# Side-chain replacements in a minibinder against dihydrofolate reductase

Our target is dihydrofolate reductase from a Euryarchaeota archaeon.

Target sequence: MEITLIAAFDKNQAIGKQGDLPWHLSSDLKHFKKITTGNTIIMGRKTFDSIGKALPNRKNIVLTRNEKWEYEDIITINNPNEINSICKNENEIFIIGGAEIYKAFLKTATKMILSYVETEVEFADAFFPVFEKEHWTIVNQSELIREEKDDFPYRIMTLKRVVK

Starting binder: ETVIEELRRFVAFLEGEPDDDLYIIFQNMRSLRSLRREVERESREGRLTEEEYREARRLLRYWGRKLREWLRSN

Predicted starting complex, target first:
């Protein structure tokens, strides 16, 4: 089973500021939709609370320390290891954030799809976790993406964990 | 690019995009909130005319409500 982190971050690995997104990258959002539709997604409770309901056409899993938390159409887990039984028949699952959730799954992740946004966010307060590049191989790298509708250029990198 | 020009560009893309994915709607709401903060800062610092600020407030109010309605509908 592939455990895939999917994220967009700036030159300093910033993913947000006070719950807000200090850019608009329409083409990257379409990329996210294309990849995650029809697949299982895992998110943190804060991310779920901001959305307010389950994302349609996807199996929704929320990781939270609150063992009493539950929601209609949401599978709740309290430990990352619970995905092994819940997702045993799945080929790929997607970790969609936030920062604490990326960090919780980084050690077990097998793949990352990362959008490197060419900007530097001032006073960012949420970051993608630092990872050891020696443990990862770039298996695909896009050309620099510069769409008129996007605020900044960006590049999509697909990384797989080194198997040895 | 001024903040009012950035806001106009962003809302033009919102009008042209299919609103069929809840996560896309959610991320667009986050982007709009960031723009709202910039508009208020630029206004406080005297870099927007009264007319520009009224336009920005109208666009932020309309699209804030529109995105929230779309989020609720999907």
């Amino acid at each position: 089973m592939e455990i895939t982190l999917i994220a967009a971050f700036d030159k300093n690995q910033a993913i947000g500021k006070q719950g807000d997104l200090p850019w608009h990258l329409s083409s990257d959002l379409k990329h996210f939709k294309k990849i995650t539709t029809g697949n299982t997604i895992i998110m943190g409770r804060k991310t779920f609370d901001s959305i307010g309901k389950a994302l349609p056409n996807r199996k929704n899993i929320v990781l939270t320390r609150n063992e009493k938390w539950e929601y209609e159409d949401i599978i709740t887990i309290n430990n990352p290891n619970e995905i092994n039984s819940i997702c045993k028949n799945e080929n790929e699952i997607f970790i969609i954030g936030g920062a604490e959730i990326y960090k919780a799954f980084l050690k077990t992740a097998t793949k990352m799809i990362l959008s490197y946004v060419e900007t530097e966010v001032e006073f960012a307060d949420a970051f993608f976790p630092v990872f050891e590049k020696e443990h990862w191989t770039i298996v695909n790298q896009s050309e620099l993406i510069r769409e008129e509708k996007d605020d900044f250029p960006y590049r999509i990198m697909t990384l797989k964990r080194v198997v040895k | 690019e001024t903040v009012i020009e950035e806001l106009r560009r962003f809302v033009a893309f919102l009008e042209g995009e299919p609103d069929d994915d809840l996560y896309i709607i959610f991320q667009n709401m986050r982007s709009l909130r960031s723009l709202r903060r910039e508009v208020e800062r630029e206004s406080r610092e005297g870099r927007l005319t009264e007319e520009e600020y009224r336009e920005a407030r109208r666009l932020l109010r309309y699209w804030g409500r529109k995105l929230r309605e779309w989020l609720r509908s999907n």

Every structure and outcome here comes from computation, and none has been measured in an experiment.

## 1. Position 22

We begin with L to F at position 22, where the binder's second helix starts. The leucine rests against target K53, L55 and P56. Predicted binding is greatly reduced, and no reliable pose emerges. Perhaps this spot cannot accommodate a rigid ring.

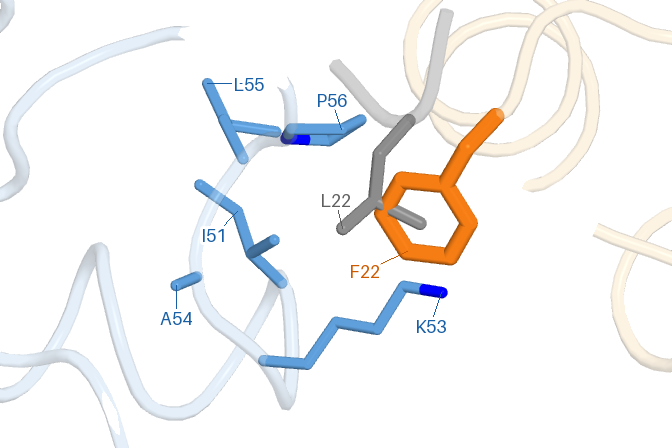
L to F at position 22, with the old side chain gray, the new one orange, and target residues including K53, L55 and P56 blue. These views use one predicted model apiece and draw its polar contacts as dashes; the text follows the consensus of the predictions, so the two can differ.

## 2. Positions 13 and 34

Next come F to Y at position 13 and S to G at position 34. In helix 1, F13 touches target H24 and K149; in helix 2, S34 grazes target D20, L21 and P22.

This variant is predicted to bind more tightly and becomes the running best. Y13 adds target S26, G34 remains marginal, and binder D19 now meets target K33. A hydroxyl may suit the polar surroundings of position 13, but we cannot credit either replacement alone.

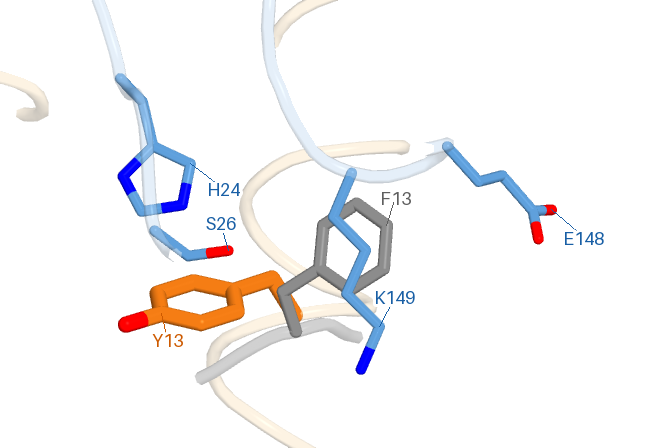
F to Y at position 13, beside target H24, S26 and K149.

## 3. Position 23

Now take Y to F at position 23, where a helix 2 tyrosine lies against target F32 and L55. The variant scores below the running best. The ring keeps both neighbours and adds target I51, so the contacts leave the hydroxyl's value unexplained.

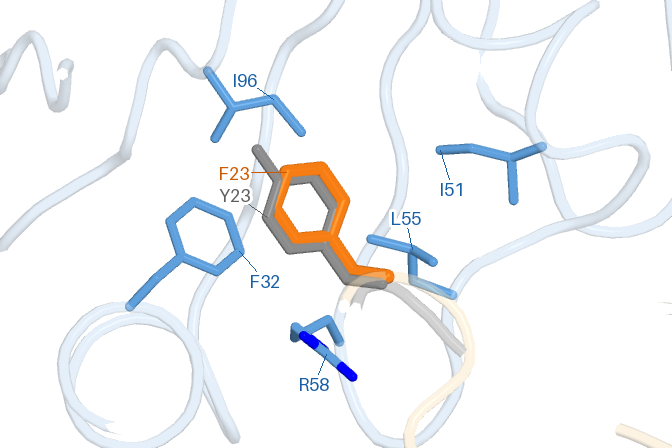
Y to F at position 23, with target F32, I51 and L55.

## 4. Position 31

What about S to D at position 31? This helix 2 serine hydrogen-bonds to the backbone of target W23. The replacement is predicted to be very harmful, leaving no trustworthy pose. Charged aspartate cannot donate a side-chain hydrogen bond, and nearby target D151 may repel it.

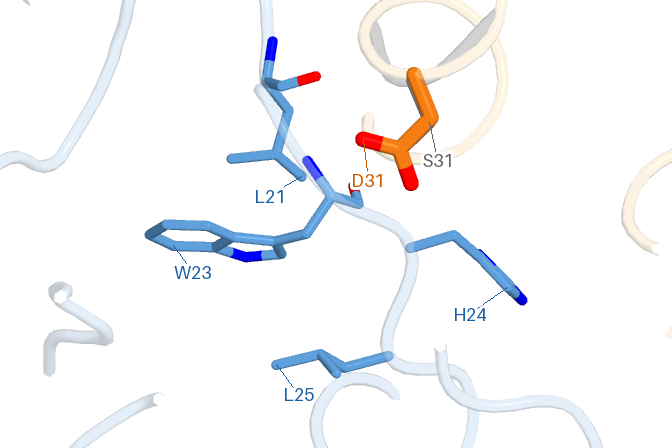
S to D at position 31, laid onto the earlier pose near target W23 and H24.

## 5. Position 23

Y to M at position 23 exchanges the ring touching target F32 and L55 for a flexible chain. The variant is expected to be a much weaker binder and cannot be placed with confidence. Hydrophobicity alone seems insufficient here; the flat ring probably matters too.

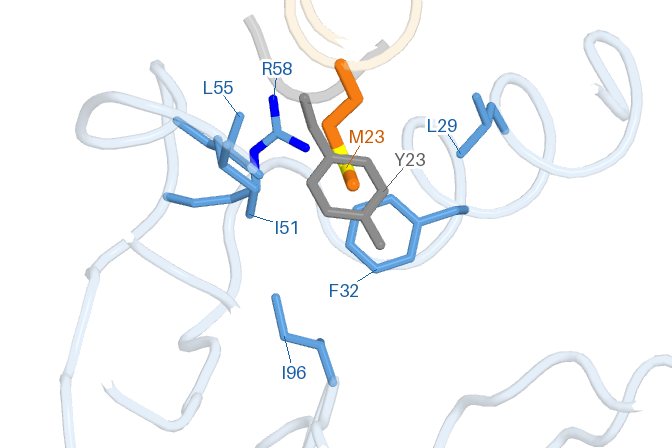
Y to M at position 23, among target L29, F32 and L55.

## 6. Position 27

One turn along helix 2, we try Q to I at position 27. The glutamine lies against target L21 and L29. Predicted binding is sharply reduced, with no dependable pose. Although these neighbours are hydrophobic, a side chain that branches close to the backbone may fit them poorly.

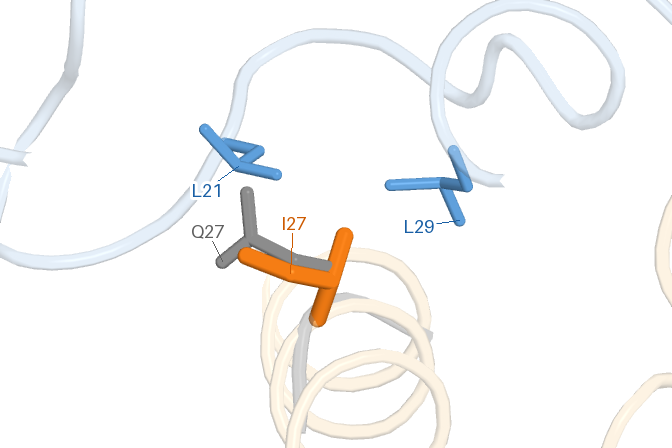
Q to I at position 27, with target L21 and L29.

## 7. Position 9

Over in helix 1, R to A at position 9 replaces an arginine that forms a salt bridge with target D151. This variant is predicted to bind more weakly. Alanine makes no consistent contact, which suggests that the charge pair contributes.

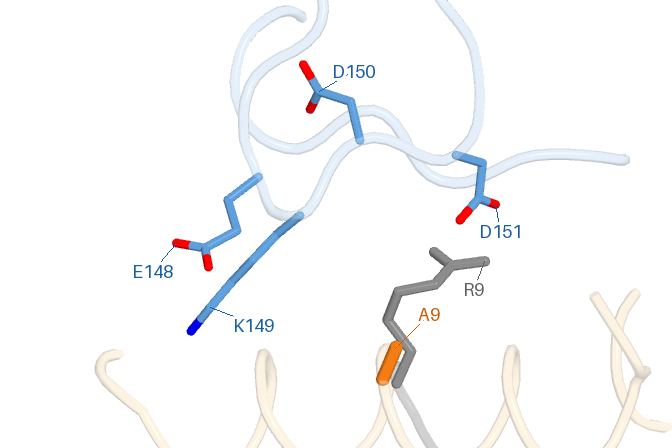
R to A at position 9, near target K149, D150 and D151.

## 8. Position 27

Consider Q to Y at position 27, again changing the residue against target L21 and L29. It scores far below the running best, and its placement is uncertain. Taken with isoleucine, this suggests a site suited to glutamine's slender shape and polar tip.

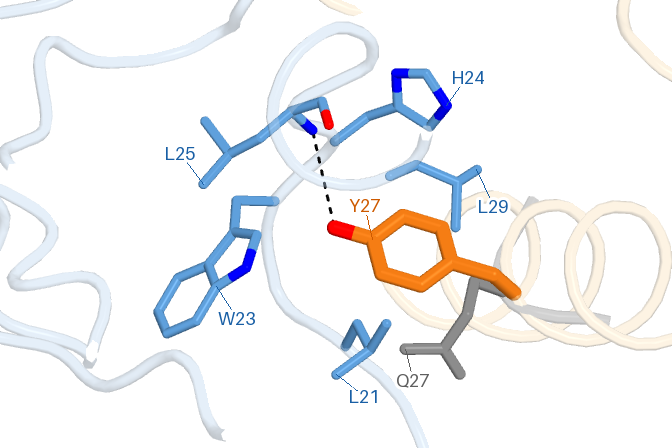
Q to Y at position 27, among target L21, W23 and L29.

## 9. Position 22

Here is L to P at position 22. In the running best, the leucine touches target I51, K53, L55 and P56. Predicted binding is improved, and we carry the proline forward.

It retains only target K53 and P56, and binder N74 loses a backbone hydrogen bond to K53. Why might less contact do better? Proline often suits the beginning of a helix, so it may steady the backbone while avoiding phenylalanine's bulk.

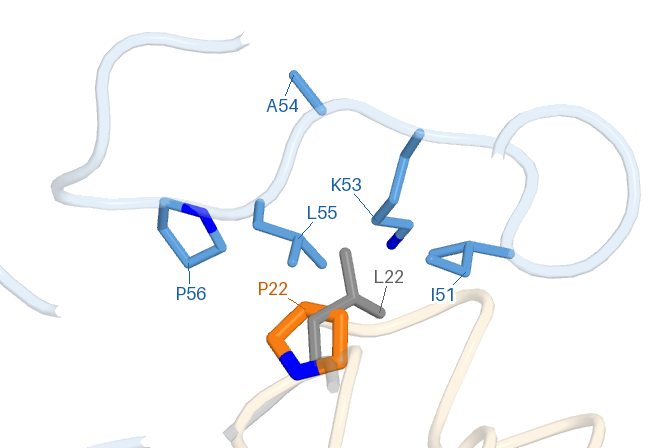
L to P at position 22, beside target K53, L55 and P56.

## 10. Position 71

In helix 3, we test L to R at position 71, which has a backbone hydrogen bond with target K53. Predicted binding is essentially unchanged, and we keep leucine. The arginine only brushes target S50, I51 and K53. Binder P22 regains target L55 and binder N74 its bond to K53, possibly compensating.

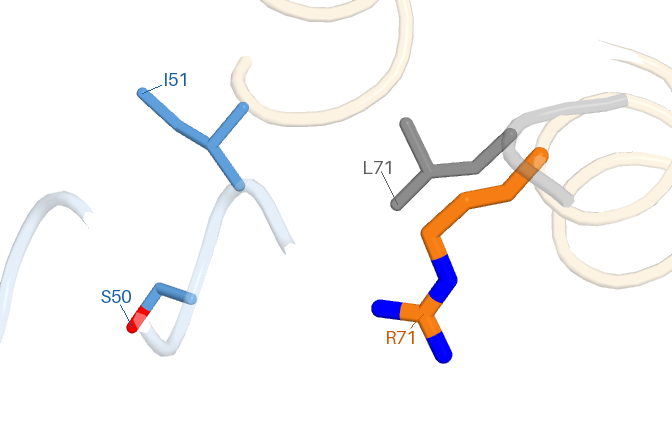
L to R at position 71, near target S50 and I51.

## 11. Position 13

Y to Q at position 13 replaces the ring now resting on target H24 and S26. The replacement is predicted to be harmful. Yet glutamine hydrogen-bonds to both and touches target K149, while binder E17 gains salt bridges to target K30 and K149. Exposed polar contacts compete with water, so they may be worth less than the ring's packing.

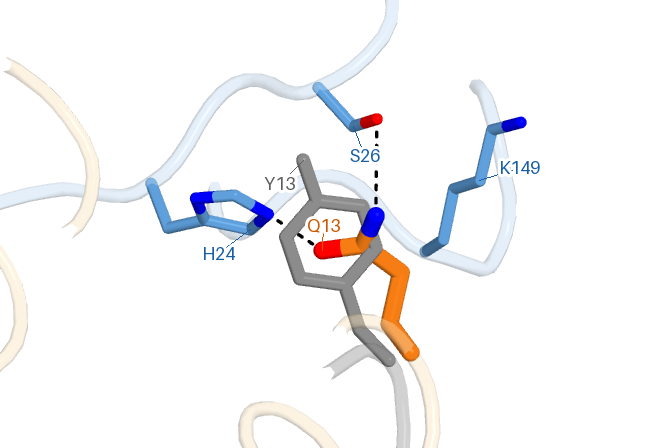
Y to Q at position 13, with target H24, S26 and K149.

## 12. Positions 10 and 33

We pair F to S at position 10 with R to N at position 33. F10, in helix 1, leans on target H24; R33, in helix 2, forms a salt bridge with target D20.

We expect a weaker binder from this pair. S10 has no lasting contact, and N33 touches D20 without the charge pairing. Either loss could be responsible, despite added hydrogen bonds from binder R37 and N74.

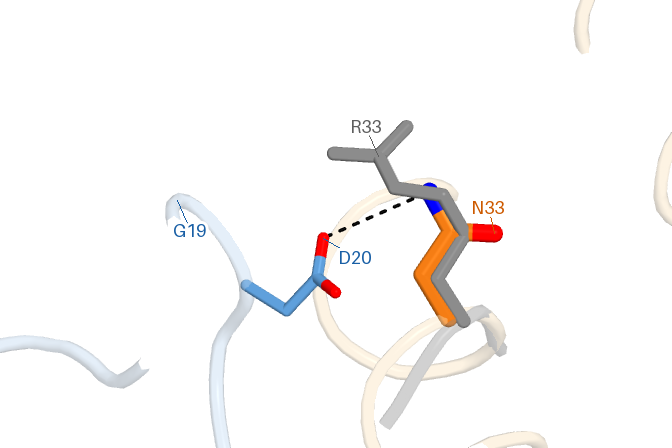
R to N at position 33, beside target G19 and D20.

## 13. Positions 9 and 13

Now combine R to E at position 9 with Y to F at position 13. The arginine pairs with target D151, and the tyrosine touches target H24 and S26.

Predicted binding is reduced. F13 keeps those neighbours and adds target K149, which E9 merely skims. The lost salt bridge is a plausible cause, given the alanine variant, though the two replacements are not separated here.

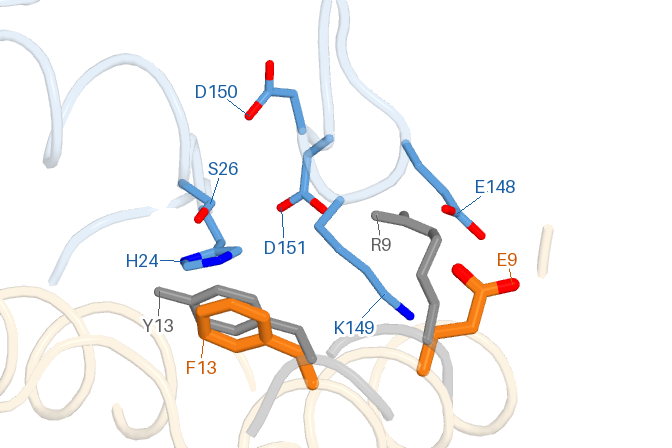
R to E at position 9 and Y to F at position 13, with target H24, S26, K149 and D151.

## 14. Position 24

Back in helix 2, I to Y at position 24 alters a residue nestled against target L29 and K33. The variant is predicted to bind much more weakly. Tyrosine keeps both contacts and even hydrogen-bonds to the backbone of target K30. The contacts do not explain the drop, although the larger ring might strain the fit.

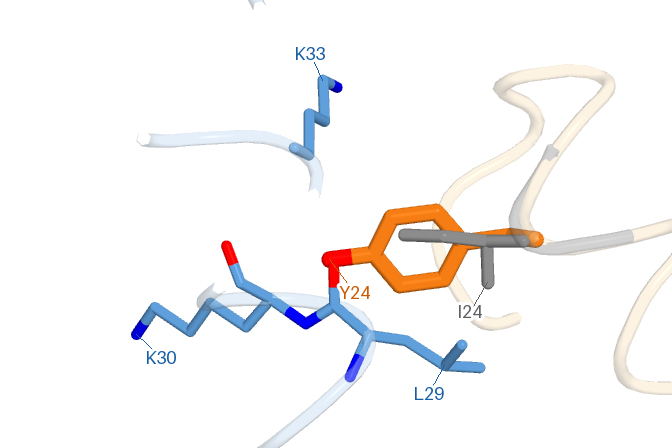
I to Y at position 24, with target L29, K30 and K33.

## 15. Position 72

R to A at position 72 shortens a helix 3 residue that has a backbone hydrogen bond with target K53. The replacement is predicted to be harmless but is not carried forward. Alanine hardly reaches K53, suggesting that little depends on this side chain.

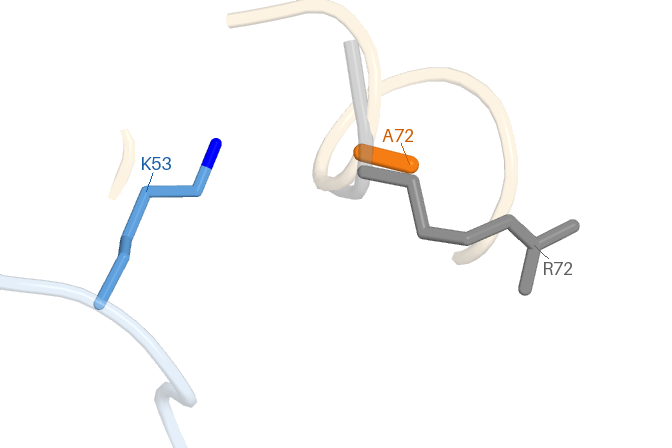
R to A at position 72, near target K53.

## 16. Positions 13 and 31

Take Y to F at position 13 together with S to R at position 31. The tyrosine meets target H24 and S26, and the serine bonds to the backbone of target W23.

The variant scores about level with the running best, which stays. F13 adds target K149, while R31 lies along target L21 through H24 and pairs with target D151. Binder N28 loses its hydrogen bond to target H24. Position 31 apparently has room for a large residue, though opposing effects could be cancelling.

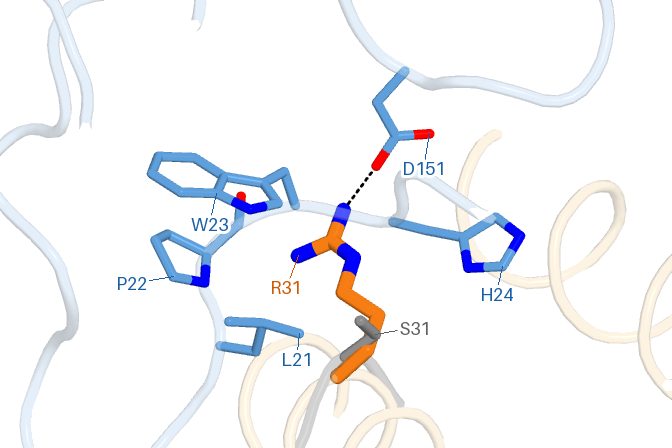
S to R at position 31, with target L21 through H24 and D151.

## 17. Position 31

S to H at position 31 changes only the serine bonded to the backbone of target W23. This is predicted to be helpful and gives a new running best.

Histidine hydrogen-bonds to the backbones of target L21 and W23 and rests against W23 and H24. Binder N28 and R37 lose hydrogen bonds to target H24 and Q18, respectively. A ring that both packs and donates a hydrogen bond probably outweighs those losses.

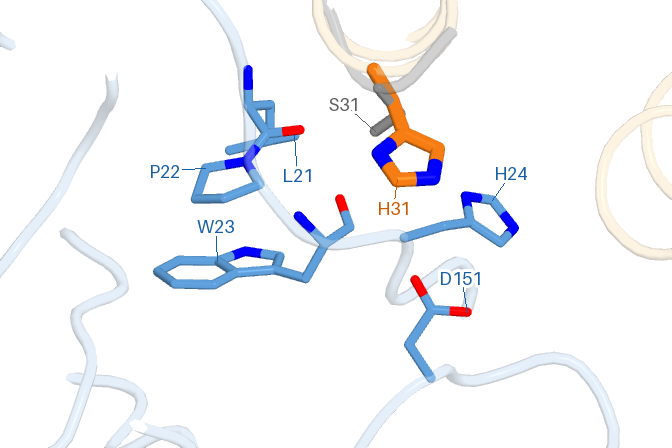
S to H at position 31, beside target L21, W23 and H24.

## What the predictions favor

The best design overall is: ETVIEELRRFVAYLEGEPDDDPYIIFQNMRHLRGLRREVERESREGRLTEEEYREARRLLRYWGRKLREWLRSN

It carries Y13, P22, H31 and G34. Its interface is modelled with confidence, and it is predicted to bind far more tightly than the start.

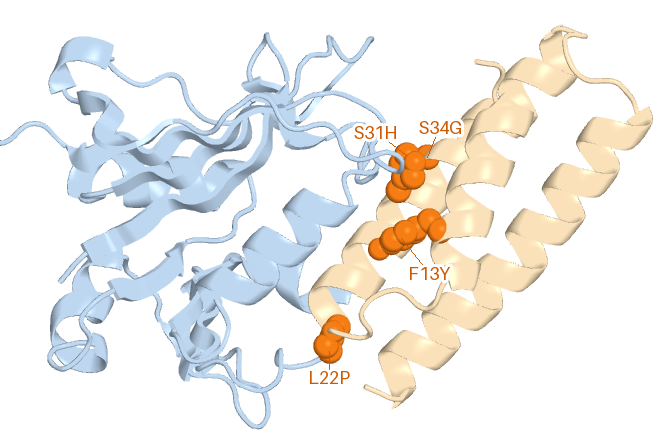
The final complex, with the target pale blue, the binder pale orange and side chains that differ from the start as orange spheres.

So what does this target want? Helix 2 carries most of the modelled interface. There the predictions favor proline at 22, then Y23, I24 and Q27 against the target's hydrophobic L21, L29, F32 and L55. At 31, they favor a hydrogen-bond donor facing the target's backbone, with histidine the best tried.

In helix 1, they favor an aromatic ring at 13 beside target H24 and a positive charge at 9 opposite target D151. Binder F10 and R33 are worth retaining, although they were tested only together. Positions 71 and 72 appear more tolerant.

The predictions argue against bulky rings at 22, 24 and 27, isoleucine at 27, an acid at 31, and phenylalanine or methionine at 23. At this surface, how a side chain fits seems to matter more than how many residues it touches.